Interviewer: Which surface of the target, a barstar family protein from Erysipelothrix sp., does this nanobody cover?

Designer: A largely hydrophobic helix face edged with glutamates, plus the neighboring strand and loops. All structures and binding outcomes here are computed, not measured.

Interviewer: The target sequence is: MSKFVYVLNGKVMKSKKQTHIYLKERFDFPDYYGHNLDALFDMLTGYNDSTKLNIVLIYTDDLIINQPEYGEQLIITLMEASLANDKIQLKISPQKSKSII

The starting nanobody is: QVQLQESGGGLVQTGGSLRLSCKASGRDIGIWIMAWSRQAPGKQREFVASITWEGGTTYYSGSVKGRFTVSRDNAKETVYLQMNDLKPEDSAVYYCAALASPGDDEDSDYDLYWGRGTQVTVSS

Predicted starting complex, target first:
């Protein structure tokens, strides 16, 4: 079974705005993407391909340092999407991990 | 590895209450977030509630907010779901999930672990 791996770099996500610009680019979301966590949840739970999406968030310590409240909310949103869609797998790497599958 | 065991499911009347428990077990596991998900027959799985392990911050889906309460007991490595004012549409298999690291390695990755589920049936 093939799978896609999307590595998300926590160091890059320094504000709400930068976070969603980054996510839109990394996931290649359409122009109607709403640039908020509800929009992210909708995009991920709407994913329905035969190939699973493997989301690997790296440098999560840096994400939390940069955005203590919003970074946690992002991680919750990714977890919620994975809980709602079995096509979405999630791995979180604190700092040093190179969790490239 | 991390293992999750749900308990507390069963048959209950509309308007009734149930309390689900989920115990996380494993050697020196690091729990970040524990959560409840549910799936009714023929329906997509949906998020119910979650709680952060250290801060105890809770999140709820709109369909259960005000009726369900998630809580945890860190010493027992257990998360709870208190379900009040139950409705037939709450009938589902309820799954425990955890975003957790499986060992005492300082830089271990966090993965999402699932329990086997517990059936909740709400009669009219």

Numbering runs sequentially along each chain, with no antibody scheme. Each step makes swaps in the reference, the best binder so far. Does Ile33Asp compromise recognition of the target?

Designer: Yes, predicted recognition is severely compromised. In CDR1, Ile33 rests against Ile76 and Met79 of the target helix, and the variant has no reliable placement. Burying a carboxylate against those nonpolar side chains is probably too costly.

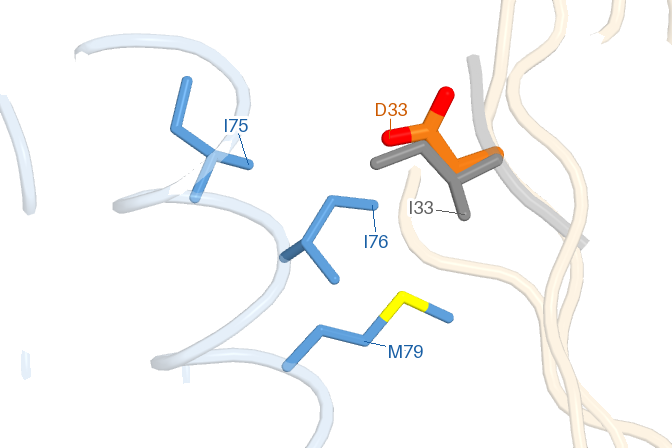
Ile33Asp, overlaid on the earlier pose, with the old side chain gray, the new one orange, and target Ile75, Ile76 and Met79 blue. Dashes in these pictures mark polar contacts in a single prediction; some don't hold up in repeat predictions, and the text doesn't count them.

Interviewer: Would you expect weaker binding with Trp32Pro, Glu54Ser and Thr58Gln?

Designer: Yes, weaker binding is expected. The binder's Trp32 lies against target Ile75 and Ile92, whereas proline makes no lasting contact. Neither CDR2 position engages the target steadily, before or after, so the lost ring is the likeliest cause, though it isn't tested alone.

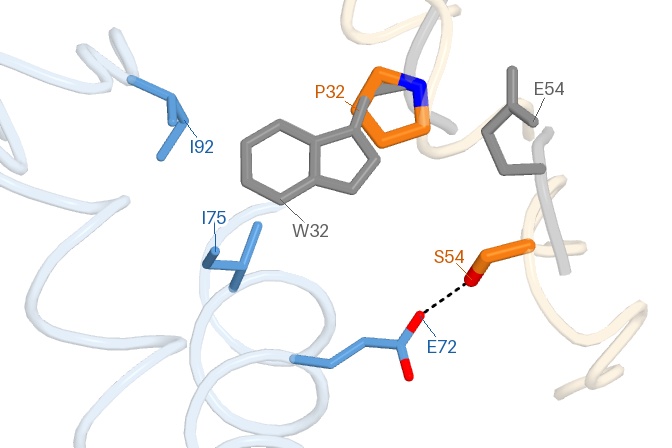
Trp32Pro and Glu54Ser, with target Glu72, Ile75 and Ile92.

Interviewer: Up, down, or flat: binding after Leu112Tyr?

Designer: Sharply down, in the prediction. CDR3's Leu112 nestles against target Met79 and Leu83, and the variant cannot be positioned with confidence. Tyrosine may be too bulky for that space.

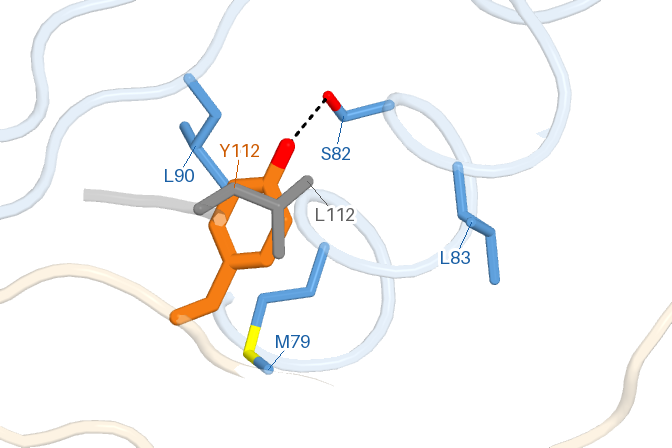
Leu112Tyr, with target Met79, Ser82, Leu83 and Leu90.

Interviewer: Does Ser50Tyr, in CDR2, compromise recognition?

Designer: Yes, modelled recognition suffers. Serine only grazes target Ile76, while tyrosine presses against Ile76 and Met79. However, binder Thr52 loses target Glu72, and binder Leu99 loses target Met79. The ring seems to win its contacts at its neighbors' expense.

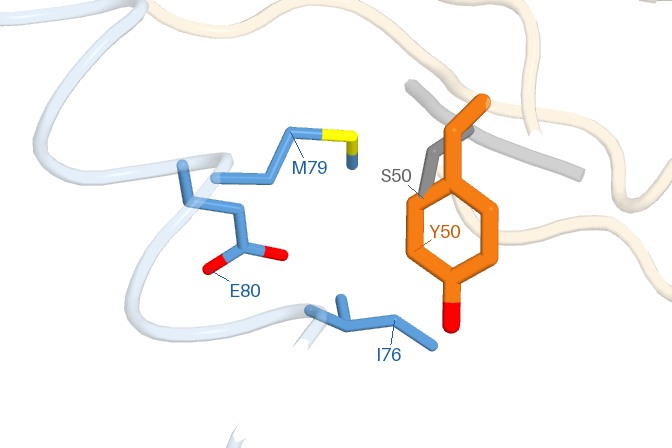
Ser50Tyr, with target Ile76, Met79 and Glu80.

Interviewer: Would you anticipate weaker binding from Trp32Tyr, Thr57Asn and Asp107Asn?

Designer: No, better binding is predicted, and this becomes the reference. Tyr32 keeps the aromatic contact with target Ile75 and Ile92. Asn57 hydrogen-bonds to target Glu72, which threonine only brushed, and position 107 shifts its glancing contact from target Pro94 to Gln95. The hydrogen bond plausibly helps, but the swaps share the credit.

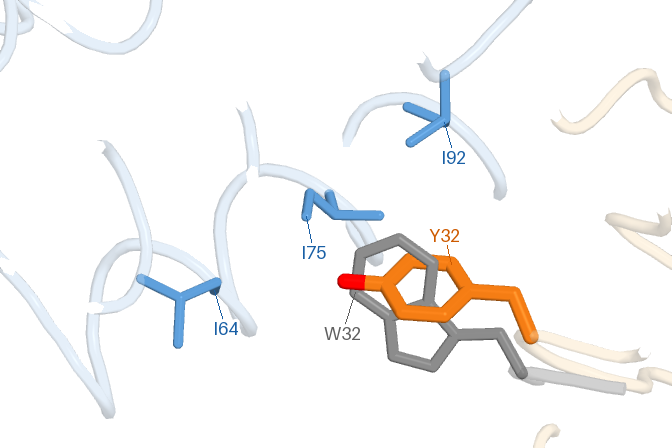
Trp32Tyr, with target Ile64, Ile75 and Ile92.

Interviewer: Up, down, or flat after Tyr59Leu, Tyr110Asn and Asp111Asn?

Designer: Predicted binding is far down, with no dependable pose. In the reference, Tyr59 hydrogen-bonds to target Glu72 and leans on Ile76. Tyr110 pairs backbone to backbone with target Ile92 and covers Pro94, while Asp111 forms a salt bridge with target Lys91. Disturbing helix and strand contacts together may be too much.

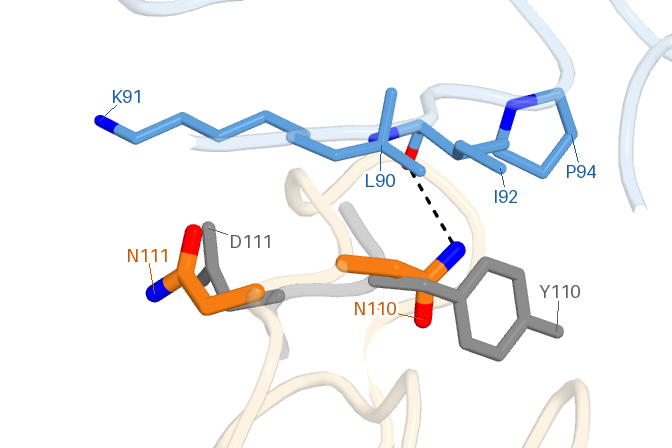
Tyr110Asn and Asp111Asn, with target Leu90, Lys91, Ile92 and Pro94.

Interviewer: Does Tyr59Arg compromise recognition?

Designer: No, computed recognition is about the same, so the reference stays. Arginine gives up the hydrogen bond to target Glu72, but still lies along Ile76 and adds a salt bridge to Glu80. That looks like an even trade.

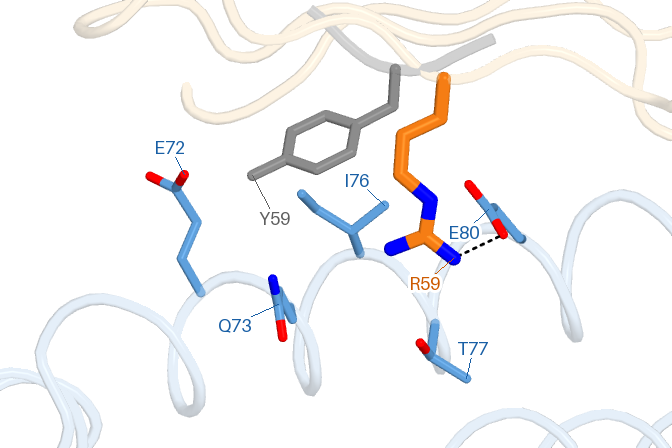
Tyr59Arg, with target Glu72, Ile76 and Glu80.

Interviewer: Would you expect a variant with Tyr32Trp, Trp53Phe and Asn107Asp to bind less well?

Designer: Yes, much weaker binding is expected. Trp32 retains target Ile75 and Ile92 and adds Thr60. Binder position 53 has no stable contact either way, Asp107 no longer skims target Gln95, and binder Leu99 loses target Leu90. These small shifts don't explain so large a drop.

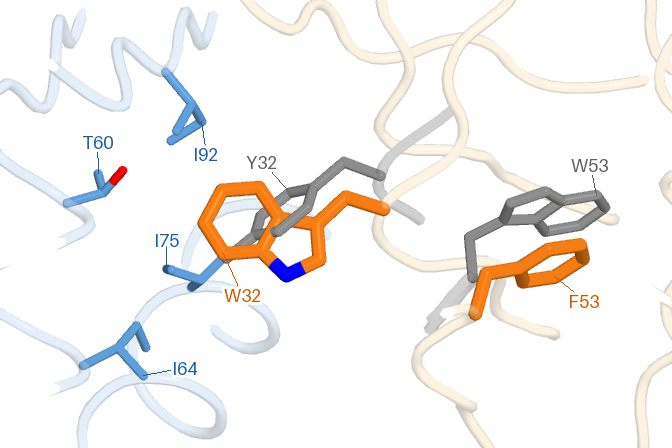
Tyr32Trp and Trp53Phe, with target Thr60, Ile64, Ile75 and Ile92.

Interviewer: Up, down, or flat with Tyr32Trp, Gly55Arg and Asn107Asp?

Designer: Down, as modelled. Trp32 holds the same target isoleucines, Arg55 grazes target Pro68 and Glu72, and Asp107 gains a salt bridge to target Lys98. Elsewhere, binder Arg45 loses its hydrogen bond to target Leu83, and packing against target Met79 and Leu90 thins, perhaps outweighing the new charge pair.

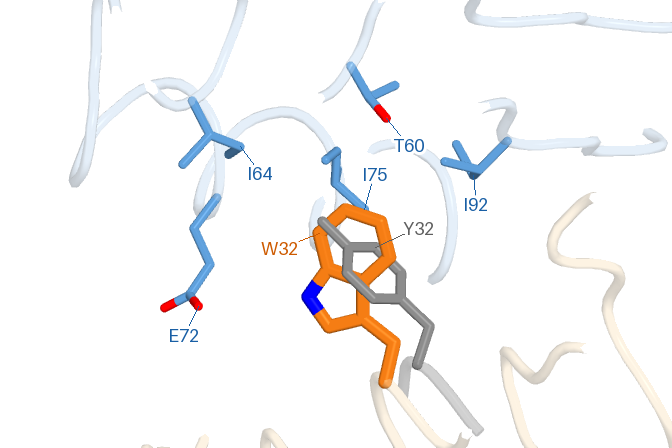
Tyr32Trp, with target Glu72, Ile75 and Ile92.

Interviewer: Do Ser108Asn and Asp111Tyr, both in CDR3, compromise recognition?

Designer: No, predicted recognition improves, and both are carried forward. Position 108 only brushes target Pro94, before and after. Position 111 trades its salt bridge with target Lys91 for packing against it. An aromatic ring may suit lysine's long hydrocarbon stem, although the swaps aren't separated.

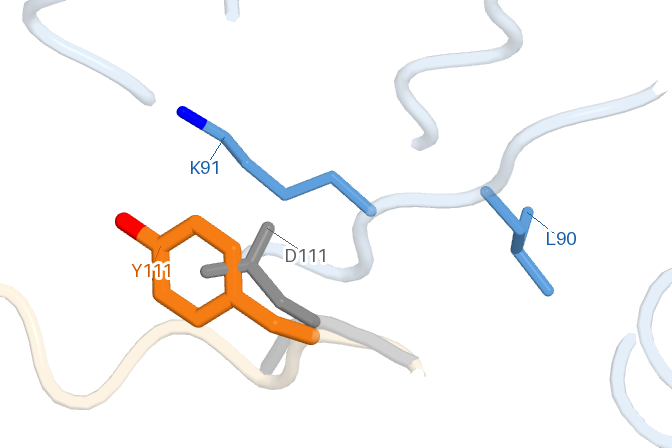
Asp111Tyr, with target Leu90 and Lys91.

Interviewer: Would you anticipate weaker binding from Gly55Ser?

Designer: No, comparable binding is predicted, and the reference keeps glycine. This CDR2 position goes from no persistent contact to a light touch on target Glu72, apparently too little to matter.

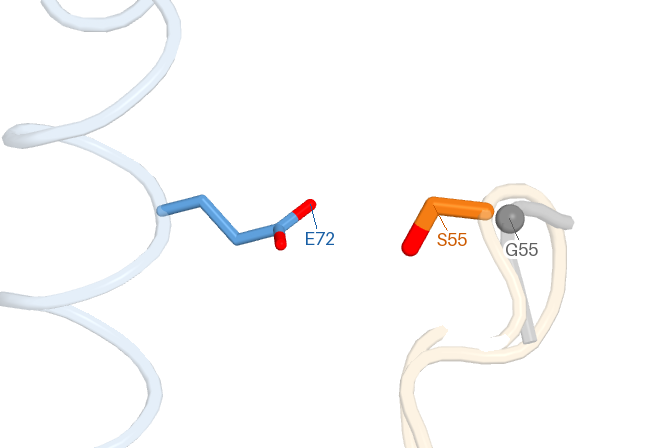
Gly55Ser, with target Glu72.

Interviewer: Up, down, or flat after Asn57Ser and Tyr59Trp?

Designer: Down, by prediction. Both positions lose their hydrogen bonds to target Glu72. Tryptophan settles against target Gln73 and Ile76, while binder Ile33 loses its hold on that isoleucine. The larger ring probably doesn't repay these losses.

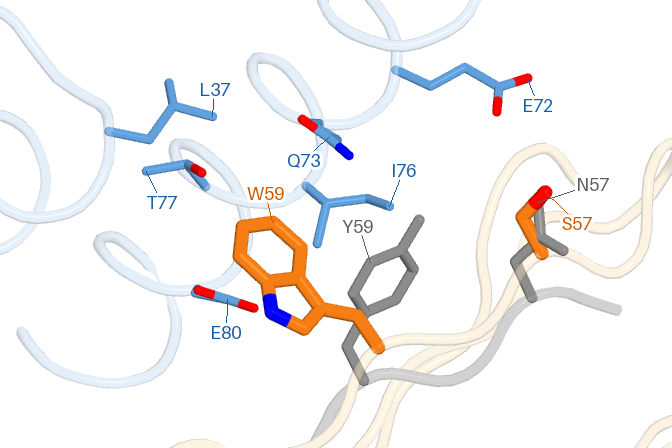
Tyr59Trp and Asn57Ser, with target Glu72, Gln73, Ile76 and Glu80.

Interviewer: Do Asn57Trp, Asp109Gln and Leu112Phe compromise recognition?

Designer: Yes, severely in the prediction, and no trustworthy pose emerges. The reference's Asp109 forms a salt bridge with target Lys91 and a hydrogen bond with Ser93. Glutamine removes that charge, while large rings replace Asn57 beside target Glu72 and Leu112 against target Met79 and Leu83. Any of these could be responsible.

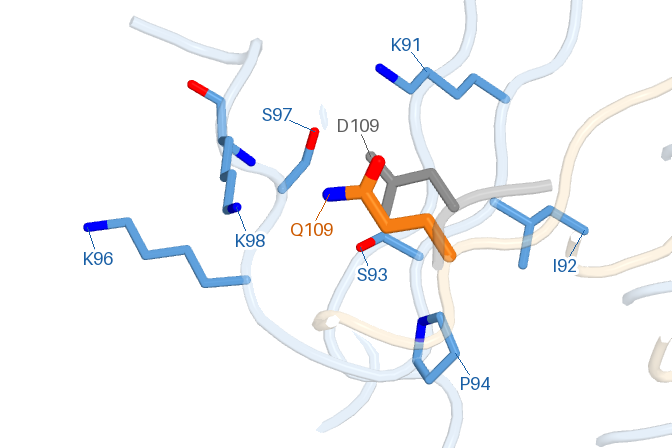
Asp109Gln, with target Lys91, Ser93 and Ser97.

Interviewer: Would you expect weaker binding with Tyr32Arg, Ser50Lys and Tyr111Gly?

Designer: Yes, far weaker binding is expected. Arg32 and Lys50 form salt bridges with target Glu72 and Glu80, respectively. But the tyrosines' packing against target Ile75 and Lys91 disappears, and binder Arg45, Phe47 and Thr52 lose packing too. Matching charges seems a poor substitute for that close fit.

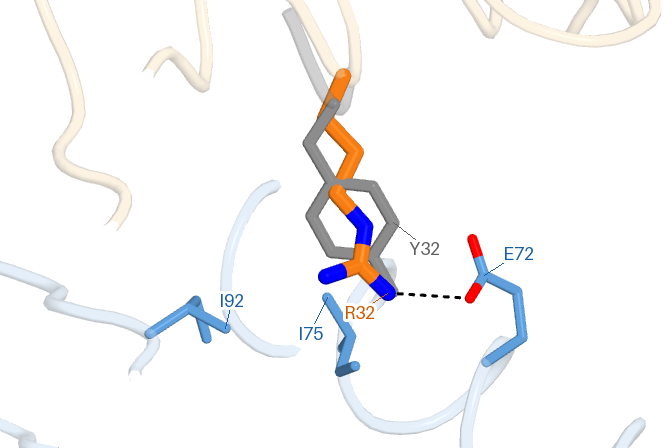
Tyr32Arg, with target Glu72, Ile75 and Ile92.

Interviewer: Up, down, or flat with Tyr59Val, Tyr110Glu and Tyr111His?

Designer: Computed binding is steeply down. These tyrosines cover target Ile76 on the helix and Lys91, Ile92 and Pro94 along and beyond the strand. Without them the binder finds no convincing placement. Lost aromatic packing is a reasonable guess, but no single swap can be blamed.

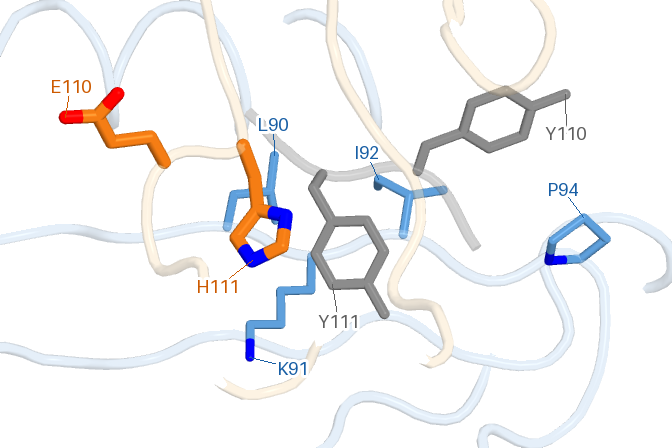
Tyr111His and Tyr110Glu, with target Leu90, Lys91, Ile92 and Pro94.

Interviewer: Does Ala97Asn compromise recognition?

Designer: No, modelled recognition improves, making this the reference. At the base of CDR3, alanine scarcely reaches target Met79 and Leu83, whereas asparagine sits against Leu83. It may fill a small gap, and the gain comes despite binder Arg45 and Leu99 losing some packing.

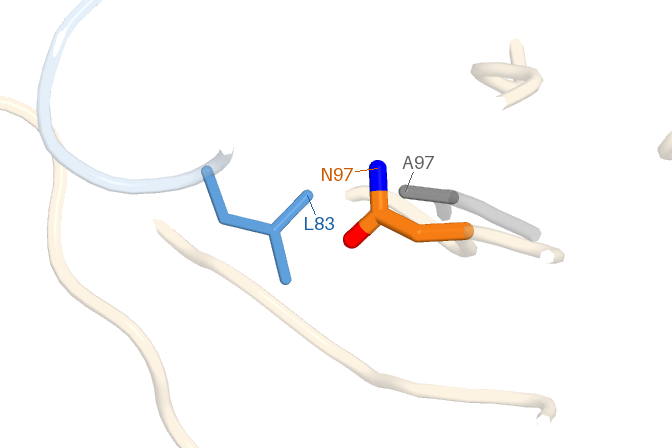
Ala97Asn, with target Leu83.

Interviewer: Would you anticipate weaker binding from Tyr59Lys and Leu99Phe?

Designer: Yes, weaker binding is predicted. Phe99 extends leucine's contact with target Ile92 to Ile75 and Leu90. Lys59 pairs with target Glu80 but leaves Glu72 and, unlike the earlier arginine, Ile76. Binder Ile33 also loses target Ile76, so uncovering that residue may be the cost, whichever swap causes it.

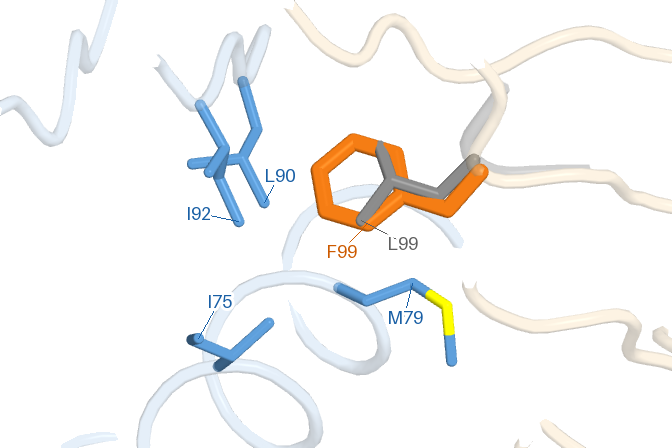
Leu99Phe, with target Ile75, Met79, Leu90 and Ile92.

Interviewer: Which design is best overall?

Designer: The one carrying Trp32Tyr, Thr57Asn, Ala97Asn, Asp107Asn, Ser108Asn and Asp111Tyr. It is predicted to bind far better than the start, with a confidently modelled interface. Its sequence is: QVQLQESGGGLVQTGGSLRLSCKASGRDIGIYIMAWSRQAPGKQREFVASITWEGGNTYYSGSVKGRFTVSRDNAKETVYLQMNDLKPEDSAVYYCNALASPGDDENNDYYLYWGRGTQVTVSS

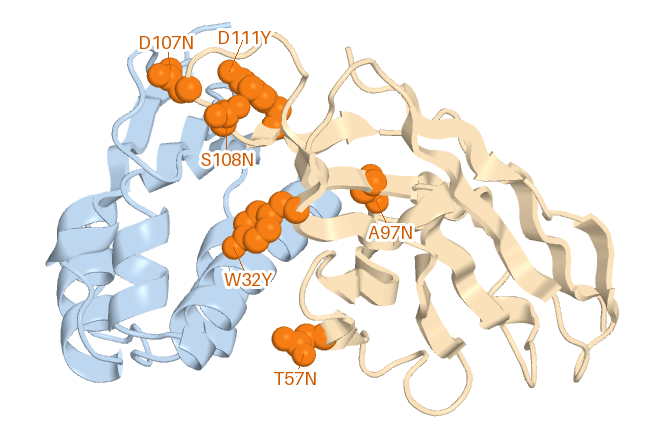
The final complex, with the target pale blue, the binder pale orange and side chains that differ from the start as orange spheres.

Interviewer: So what does this target want from a binder?

Designer: The predictions favor snug, uncharged cover for the helix's nonpolar face: binder Tyr32 on target Ile75, Ile33 on target Ile76 and Met79, and Asn97, Leu112 and Trp114 around target Leu83. At the edge, they favor hydrogen-bond donors at binder positions 57 and 59 facing target Glu72, though arginine at 59 does about as well by reaching target Glu80 and keeping Ile76.

Along the strand, they favor an acidic Asp109 beside target Lys91 and Ser93, Tyr110 paired with the backbone of target Ile92, and an aromatic Tyr111 against target Lys91. The preferences at these binder positions, and at 32 and 57, rest on combined swaps and are less certain.

They disfavor a negative charge at binder position 33, bulky rings at 50 or 112, and salt bridges gained by giving up the packing on the target's helix.